# A minibinder for a TfoX N-terminal domain-containing protein, side chain by side chain

Our target was a TfoX N-terminal domain-containing protein, with this sequence: MWDAKLKVYDELVAKCTRFKRKGKTVPYTSANGYMFSLLNKAGEIGIRFSKEVQEKYISEFNSGLYKSHNAIMKGYVLIPDEMLKNLNNVAKYLDESYDHVMSLEPK

Our starting design was a helical minibinder of 71 residues: QSFVAGLAEQARDGDEEEAVDFLRNYGGDYFENFKARQSPAAVARLRRRLAEILKNQPEAVRRMFERVFGQ

Predicted structure:
């Protein structure tokens, strides 16, 4: 079950050329010193945006805040399973998230 | 505790750079959430538990832990 979710996450990340999946226990992506997507233990994918964009996308996706290890992850949007039926579309949001973290001061 | 165990595995199995990334970002978000919901005593216990787990890790990892989970 979680292995199938990991496969979906890896397929999503593979559609993007500027970053690769990291992490063994908690799969994630990071750039410029910022993590910007991850797969939690429940098999849910979260993608990070600015606070304003996060609020917009929660409404647009009809989704909510993203949690990992029972903690709300600031700036992250839970990607609903319905959206994951079209990974090419989700990859555009993942690329947008990368652009967002690359615009921040390097950590 | 699931987060503590996950961090320990990540620190042992990942390279130094991945461990630092994990602490800086994932650890930071987790800790801010934990502090908002828990007593100062519980926060202190978490910090001590994590410090013990990470005590034999490279200096860069330990320094990032102190930066993120510091006093």

The site combined the target's strand residues Val26, Tyr28, Ser30, Tyr34 and Met35 with loops, chiefly Lys22 to Thr25 and Ser68 to Lys74. The binder laid its second helix across this surface, while its first helix reached target Lys24, Thr25 and His69.

Structures and outcomes alike were computed, so each verdict came from a modelled interface and none from an assay. Every trial modified the best design so far, which I'll call the working design, and was compared with it.

## The loop around target Thr25

Once Gln10Ile was in place, the binder was predicted to hold the target far more tightly. On the first helix, Gln10 had brushed target Gly23 through Val26 and Tyr28, whereas isoleucine only grazed Thr25. But the binder shifted, bringing its Asp15 against target Lys24 and its Glu17 into a salt bridge with target Lys22. The benefit may have come from that repositioning. This variant became the working design.

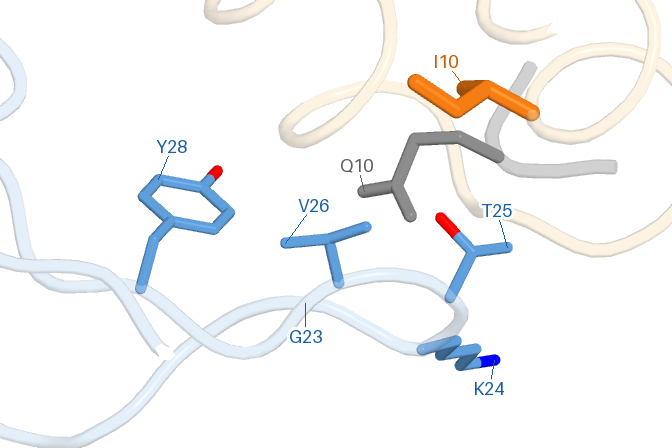
Gln10Ile, with the old side chain in gray, the new one in orange, and target Gly23 through Val26 and Tyr28 in blue. In every panel, a dashed line is a polar contact in that particular model; the text counts only contacts that most of the models share.

The variant carrying Glu18Asp and Arg24His was set against the working design, and its predicted binding was far inferior. From the second helix, Glu18 had hydrogen-bonded to the backbone of target Lys24, Thr25 and Val26, while Arg24 had rested on target Gly33 and Lys107. No reliable placement emerged for the variant. Aspartate, one carbon shorter, may have fallen short of the loop, although either mutation could have been responsible.

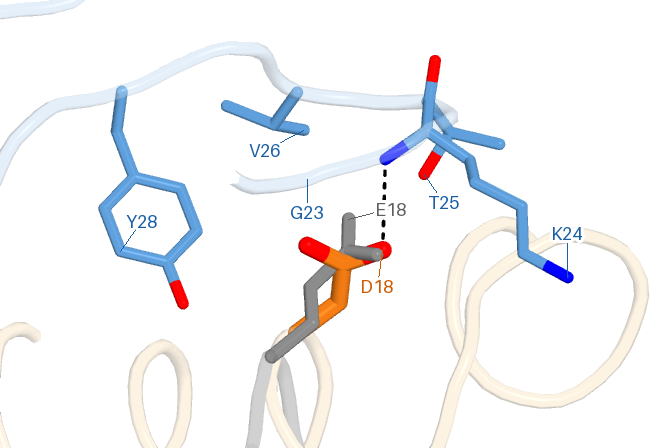
Glu18Asp beside target Gly23 through Val26 and Tyr28.

With Phe3Val and Ile10Phe, the binder was expected to bind far less tightly than the working design. These first-helix positions had made only glancing contact, Phe3 with target His69 and Ile10 with target Thr25, yet the variant could not be placed with confidence. Such light contacts explained little, though a ring at position 10 might have been too bulky.

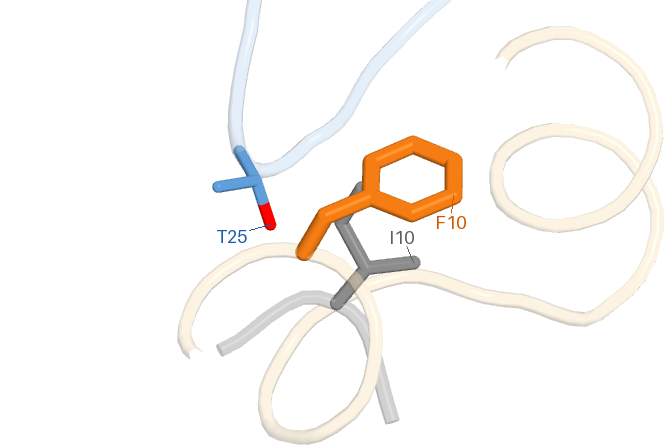
Ile10Phe next to target Thr25.

## The surface around target Met35 and His69

The Phe22Ile mutation left predicted affinity about the same. On the second helix, Phe22 had leaned on target His69, and isoleucine settled against target Met35 instead. Binder Tyr26 also traded its hydrogen bond to target Ser68 for one to Tyr76. The exchanges apparently balanced out, and the working design kept phenylalanine.

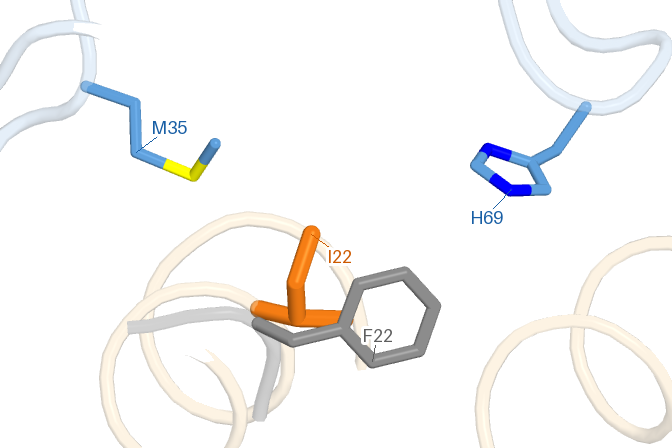
Phe22Ile with target Met35 and His69.

Following Asp13His and Tyr26Arg, the target was predicted to be bound better. Binder Asp13 had skimmed target Lys24 and Thr25, while histidine lay against Thr25 and hydrogen-bonded to it. Binder Tyr26 had contacted target Met35, Ser68, His69 and Met73; arginine kept Ser68 and Met73, and bonded to the backbone of Ser68. Its long stem and polar tip plausibly suited this mixed surface, but the credit could not be divided. Both mutations were carried forward.

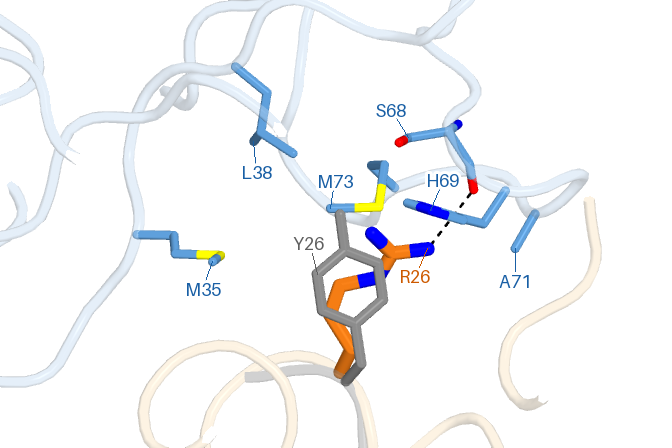
Tyr26Arg among target Met35, Ser68, His69 and Met73.

## The target's strands and the adjoining loop

Think of Asn25Ile as a large downgrade to predicted binding. On the second helix, Asn25 had hydrogen-bonded to the backbone of target Gly33 and Met35 while sitting against Tyr34 and Met35. Isoleucine still touched these residues, but its hydrocarbon side chain offered no hydrogen bonds, the likely reason for the drop. Binder Asp29 also lost its salt bridge to target Lys74.

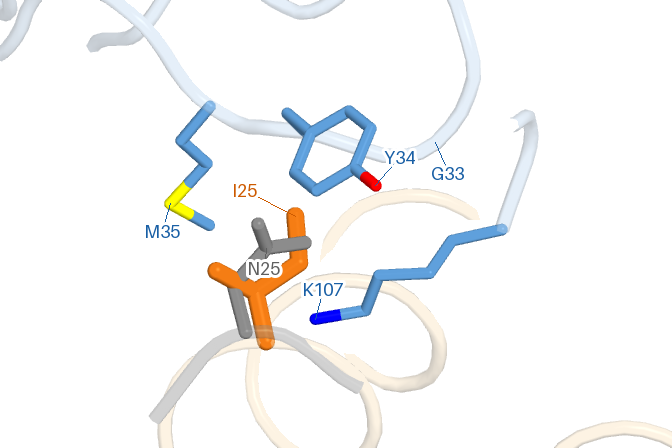
Asn25Ile with target Gly33, Tyr34, Met35 and Lys107.

Once Glu18Asp and Asp21Tyr were introduced, modelled binding was far looser. Binder Glu18 had held the backbone of target Lys24 through Val26, and Asp21, a helical turn away, had hydrogen-bonded to target Tyr28 and Ser30. The variant gave no trustworthy arrangement to inspect. Shortening one acid and replacing the other with a large ring may have disturbed both attachments.

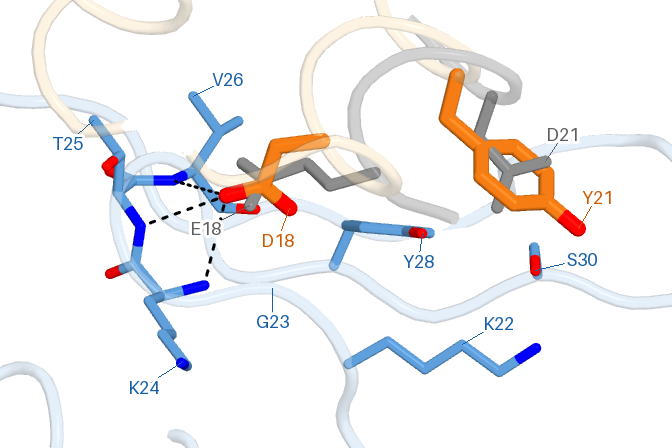
Asp21Tyr and Glu18Asp with target Lys22 through Val26, Tyr28 and Ser30.

When the variant with Asp21Glu and Arg26Val was set against the working design, its computed binding was inferior. Binder Glu21 preserved the hydrogen bonds to target Tyr28 and Ser30 and added a salt bridge to Lys22. Binder Val26 kept target Met73 but gave up Ser68. Elsewhere, binder Asp15 came away from target Lys24, and binder His13 no longer lay against target Thr25. The losses seemingly outweighed the gains, with neither mutation singled out.

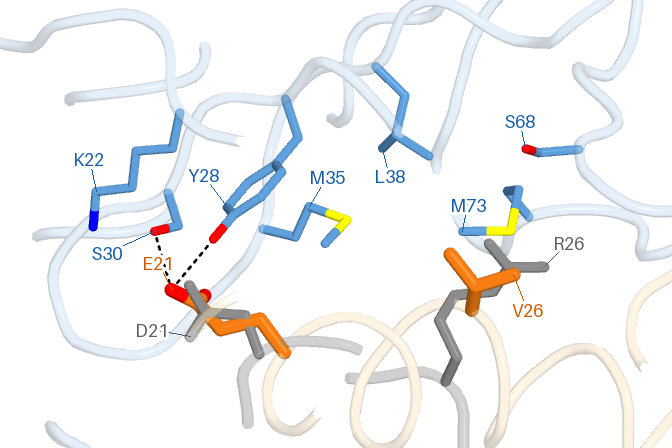
Asp21Glu and Arg26Val with target Lys22, Tyr28, Ser30, Ser68 and Met73.

The Glu9Asp and Asn25His variant was expected to bind far less tightly than the working design. On the first helix, aspartate preserved glutamate's contact with target Thr25 and its salt bridge to Lys41. Histidine stayed against target Tyr34 and Met35 but lacked asparagine's backbone hydrogen bonds. That echo of Asn25Ile made position 25 the likelier culprit, although binder His13 and Asp15 lost hydrogen bonds too.

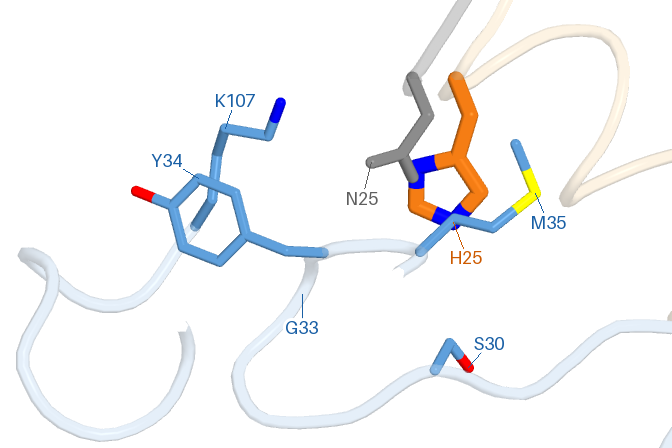
Asn25His beside target Gly33, Tyr34 and Met35.

Together, the Glu9Asn and Ile10Glu mutations severely compromised predicted affinity. Both original residues had rested on target Thr25, and Glu9 had paired with target Lys41. The model could not settle on a binding position for the variant. Removing the charge that met the lysine, or putting a charge where a hydrophobic side chain had been, could each have contributed.

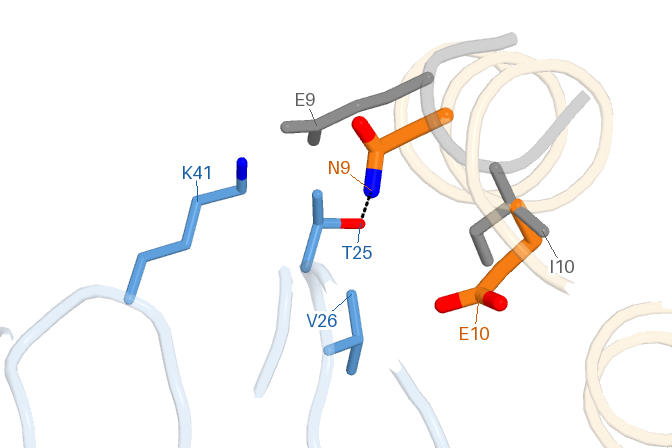
Glu9Asn and Ile10Glu with target Thr25, Val26 and Lys41.

Following Asp15Thr, the target was predicted to be bound less well. From the loop between the binder's first two helices, Asp15 had hydrogen-bonded to the backbone of target Lys24. Threonine still touched that residue but lost the bond, and binder Ile10 and His13 lost their hold on target Thr25. The aspartate may therefore have steadied its neighbours as well.

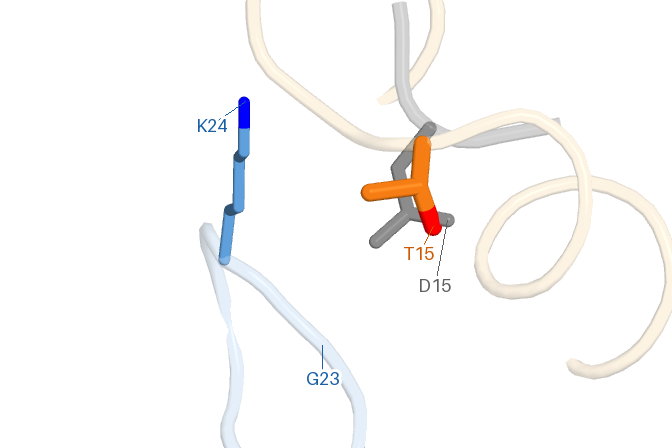
Asp15Thr next to target Gly23 and Lys24.

## The loops bearing target Ile72 and Thr25

Think of Arg26Val with Asn33Gln as an upgrade to predicted binding. Valine gave up arginine's bond to target Ser68 and nestled against Met35 and Met73, natural partners for a nonpolar side chain. Binder Asn33 had made no lasting contact, but the longer glutamine reached target Ile72 and hydrogen-bonded to its backbone. Binder Gln1 and Phe3 also gained hydrogen bonds to target His69. Since the same valine had appeared in a losing pair, glutamine seemed the likelier contributor. Both mutations entered the working design.

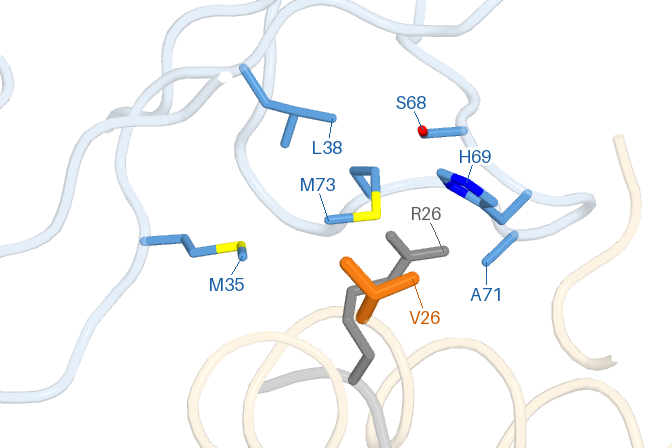
Arg26Val among target Met35, Ser68, His69 and Met73.

Once Glu18Gln was in place, the binder was predicted to hold the target more loosely. Glutamine kept the backbone hydrogen bond to target Val26 but lost those to Lys24 and Thr25. With length nearly unchanged, this pointed to chemistry: a carboxylate can accept hydrogen bonds from backbone NH groups through both oxygens, and an amide replaces one oxygen with a donor.

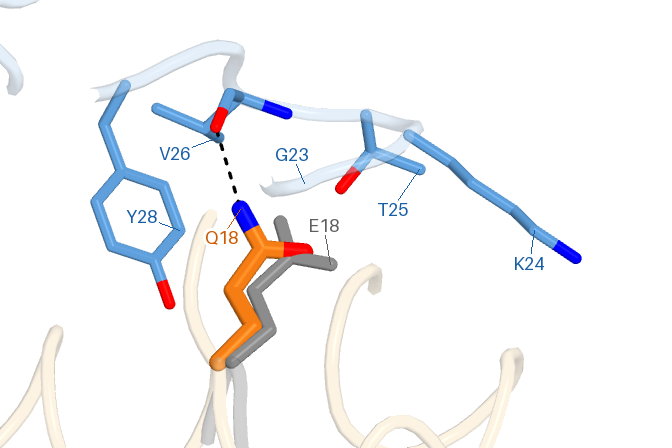
Glu18Gln beside target Gly23 through Val26 and Tyr28.

The variant with Glu18Asp and Gln33Asn was compared with the working design, and its modelled binding was far inferior. Each mutation kept a functional group but removed a carbon. Of glutamate's backbone partners, binder Asp18 retained only target Lys24, while adding a hydrogen bond to Tyr28. Binder Asn33 lost the bond to target Ile72 and scarcely reached it. Length probably mattered at both positions.

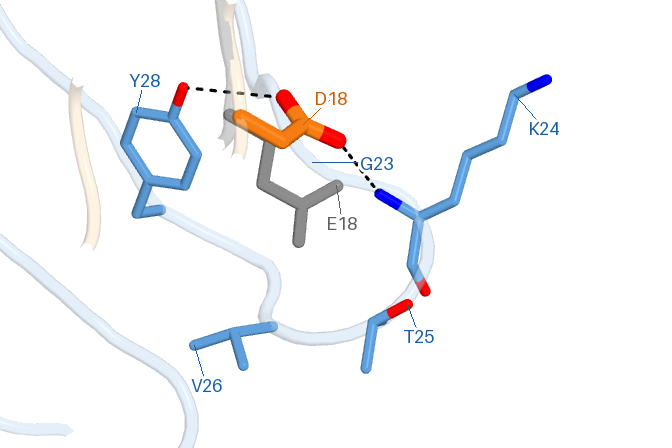
Glu18Asp with target Lys24, Thr25, Val26 and Tyr28.

With Gln1Asn and Phe22Met, the binder was expected to bind less tightly. At its N-terminus, Gln1 had touched target Lys41 and hydrogen-bonded to His69, whereas asparagine merely brushed target Asn70. Methionine kept phenylalanine's contact with target His69 and added target Val26. However, binder Phe3 lost its backbone bond to His69, and binder His13 left target Thr25. The extra packing apparently did not compensate.

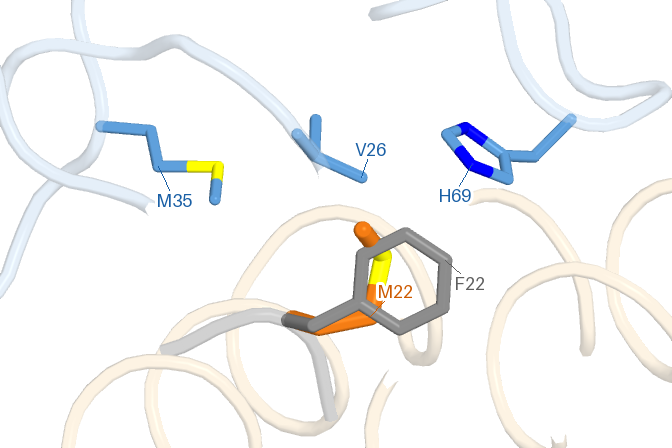
Phe22Met with target Val26, Met35 and His69.

The His13Arg and Gln33Thr mutations sharply reduced predicted affinity. Histidine's hydrogen bond to target Thr25 disappeared, and arginine only skimmed Lys24 and Thr25, perhaps disfavored by the lysines in that loop. Threonine had no stable contact to replace glutamine's hold on target Ile72. Loosening the grip on both loops at once may have accounted for the size of the drop.

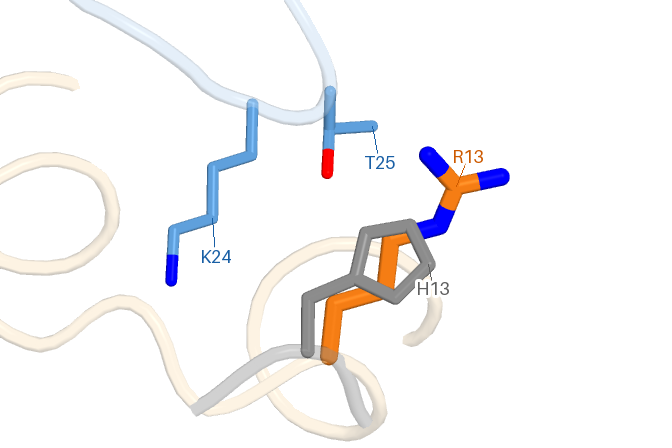
His13Arg next to target Lys24 and Thr25.

Following Gln33Ser, the target was predicted to be bound less well than by the working design. Serine lost both the packing against target Ile72 and the hydrogen bond to its backbone, and found no other regular partner. Here position 33 was tested alone, which supported the inference that glutamine's reach was useful in itself.

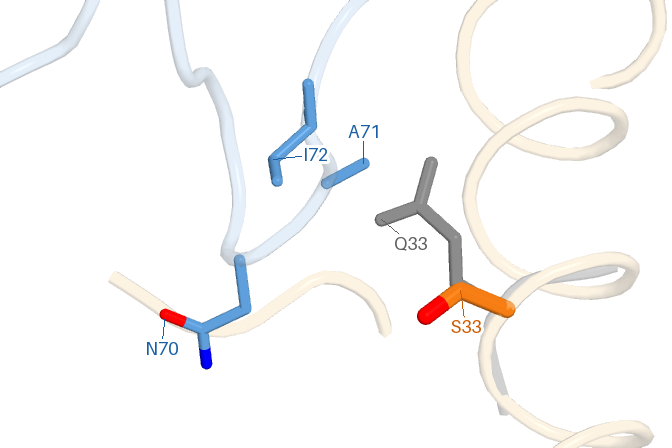
Gln33Ser with target Asn70, Ala71 and Ile72.

Think of His13Asp with Lys55Glu as roughly neutral for predicted binding. Aspartate lost histidine's hydrogen bond to target Thr25, but binder Glu18 gained one to that residue, possibly in compensation. Position 55, on the binder's third helix, had no persistent target contact either way. Histidine thus looked dispensable in this setting, though the working design stayed unchanged.

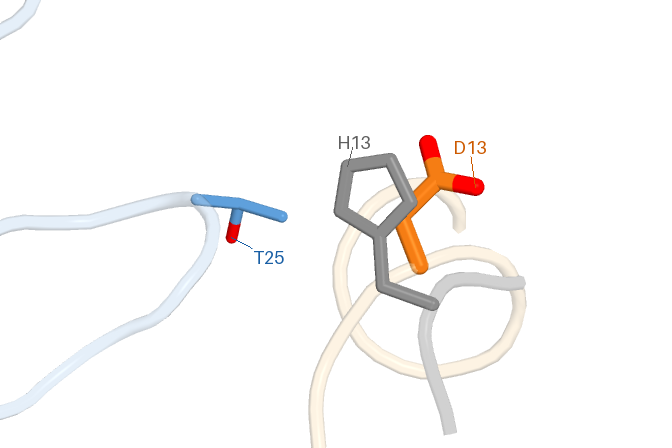
His13Asp beside target Thr25.

Once Phe3His and Gln33Leu were introduced, computed binding was far looser. Binder Phe3 had bonded to target His69 backbone to backbone, something histidine could in principle also do. Leucine's side chain, however, could not reproduce glutamine's hydrogen bond to target Ile72. That cast suspicion on leucine, but without a dependable model of the complex the cause remained open.

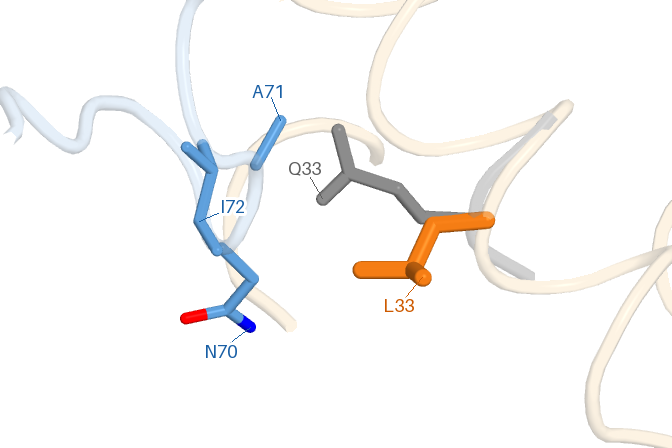
Gln33Leu, with the variant laid onto the working design's pose, beside target Asn70, Ala71 and Ile72.

## The whole interface

The best design overall carried Gln10Ile, Asp13His, Tyr26Val (by way of arginine) and Asn33Gln. It was predicted to bind far better than the start, with a confidently modelled interface.

Its sequence was: QSFVAGLAEIARHGDEEEAVDFLRNVGGDYFEQFKARQSPAAVARLRRRLAEILKNQPEAVRRMFERVFGQ

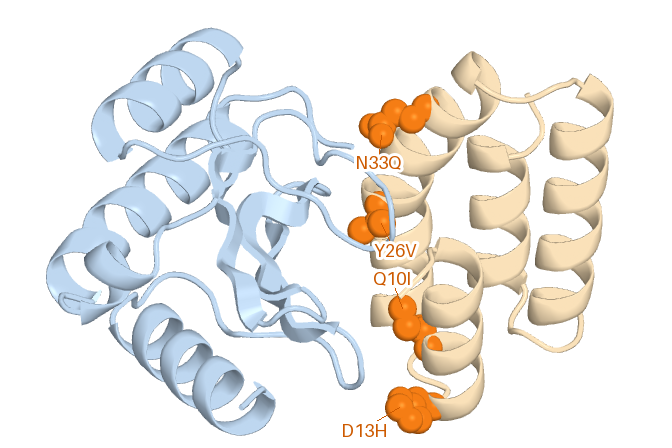
The final complex, with the target in pale blue, the binder in pale orange, and side chains that differ from the start as orange spheres.

So what did this target want from a binder? Above all, the predictions favored polar side chains that reached its backbone. Binder position 18 did best with glutamate, apparently for both length and charge, facing target Lys24 through Val26. Position 25 did best with asparagine at target Met35, and position 33 with glutamine at target Ile72.

Around those anchors, the predictions favored isoleucine at binder position 10 and aspartate at 15. The best design also kept Asp21 against target Tyr28, and set its Glu9, Glu17 and Glu32 opposite target Lys41, Lys22 and Lys74, though none of these acids was tested alone. There was more latitude elsewhere: position 22 accepted phenylalanine or isoleucine, position 13 histidine or aspartate, and position 26 held tyrosine, arginine and valine in successive working designs.

The predictions argued against neutralizing binder Glu18, making Asn25 hydrophobic, shortening Gln33 or trading Asp15 for threonine. On the evidence of paired mutations only, they also disfavored aspartate at 18, histidine at 25, and a ring or an acid at 10. Where a side chain hydrogen-bonded to this target's backbone, a replacement that merely touched the same spot was generally predicted to bind worse.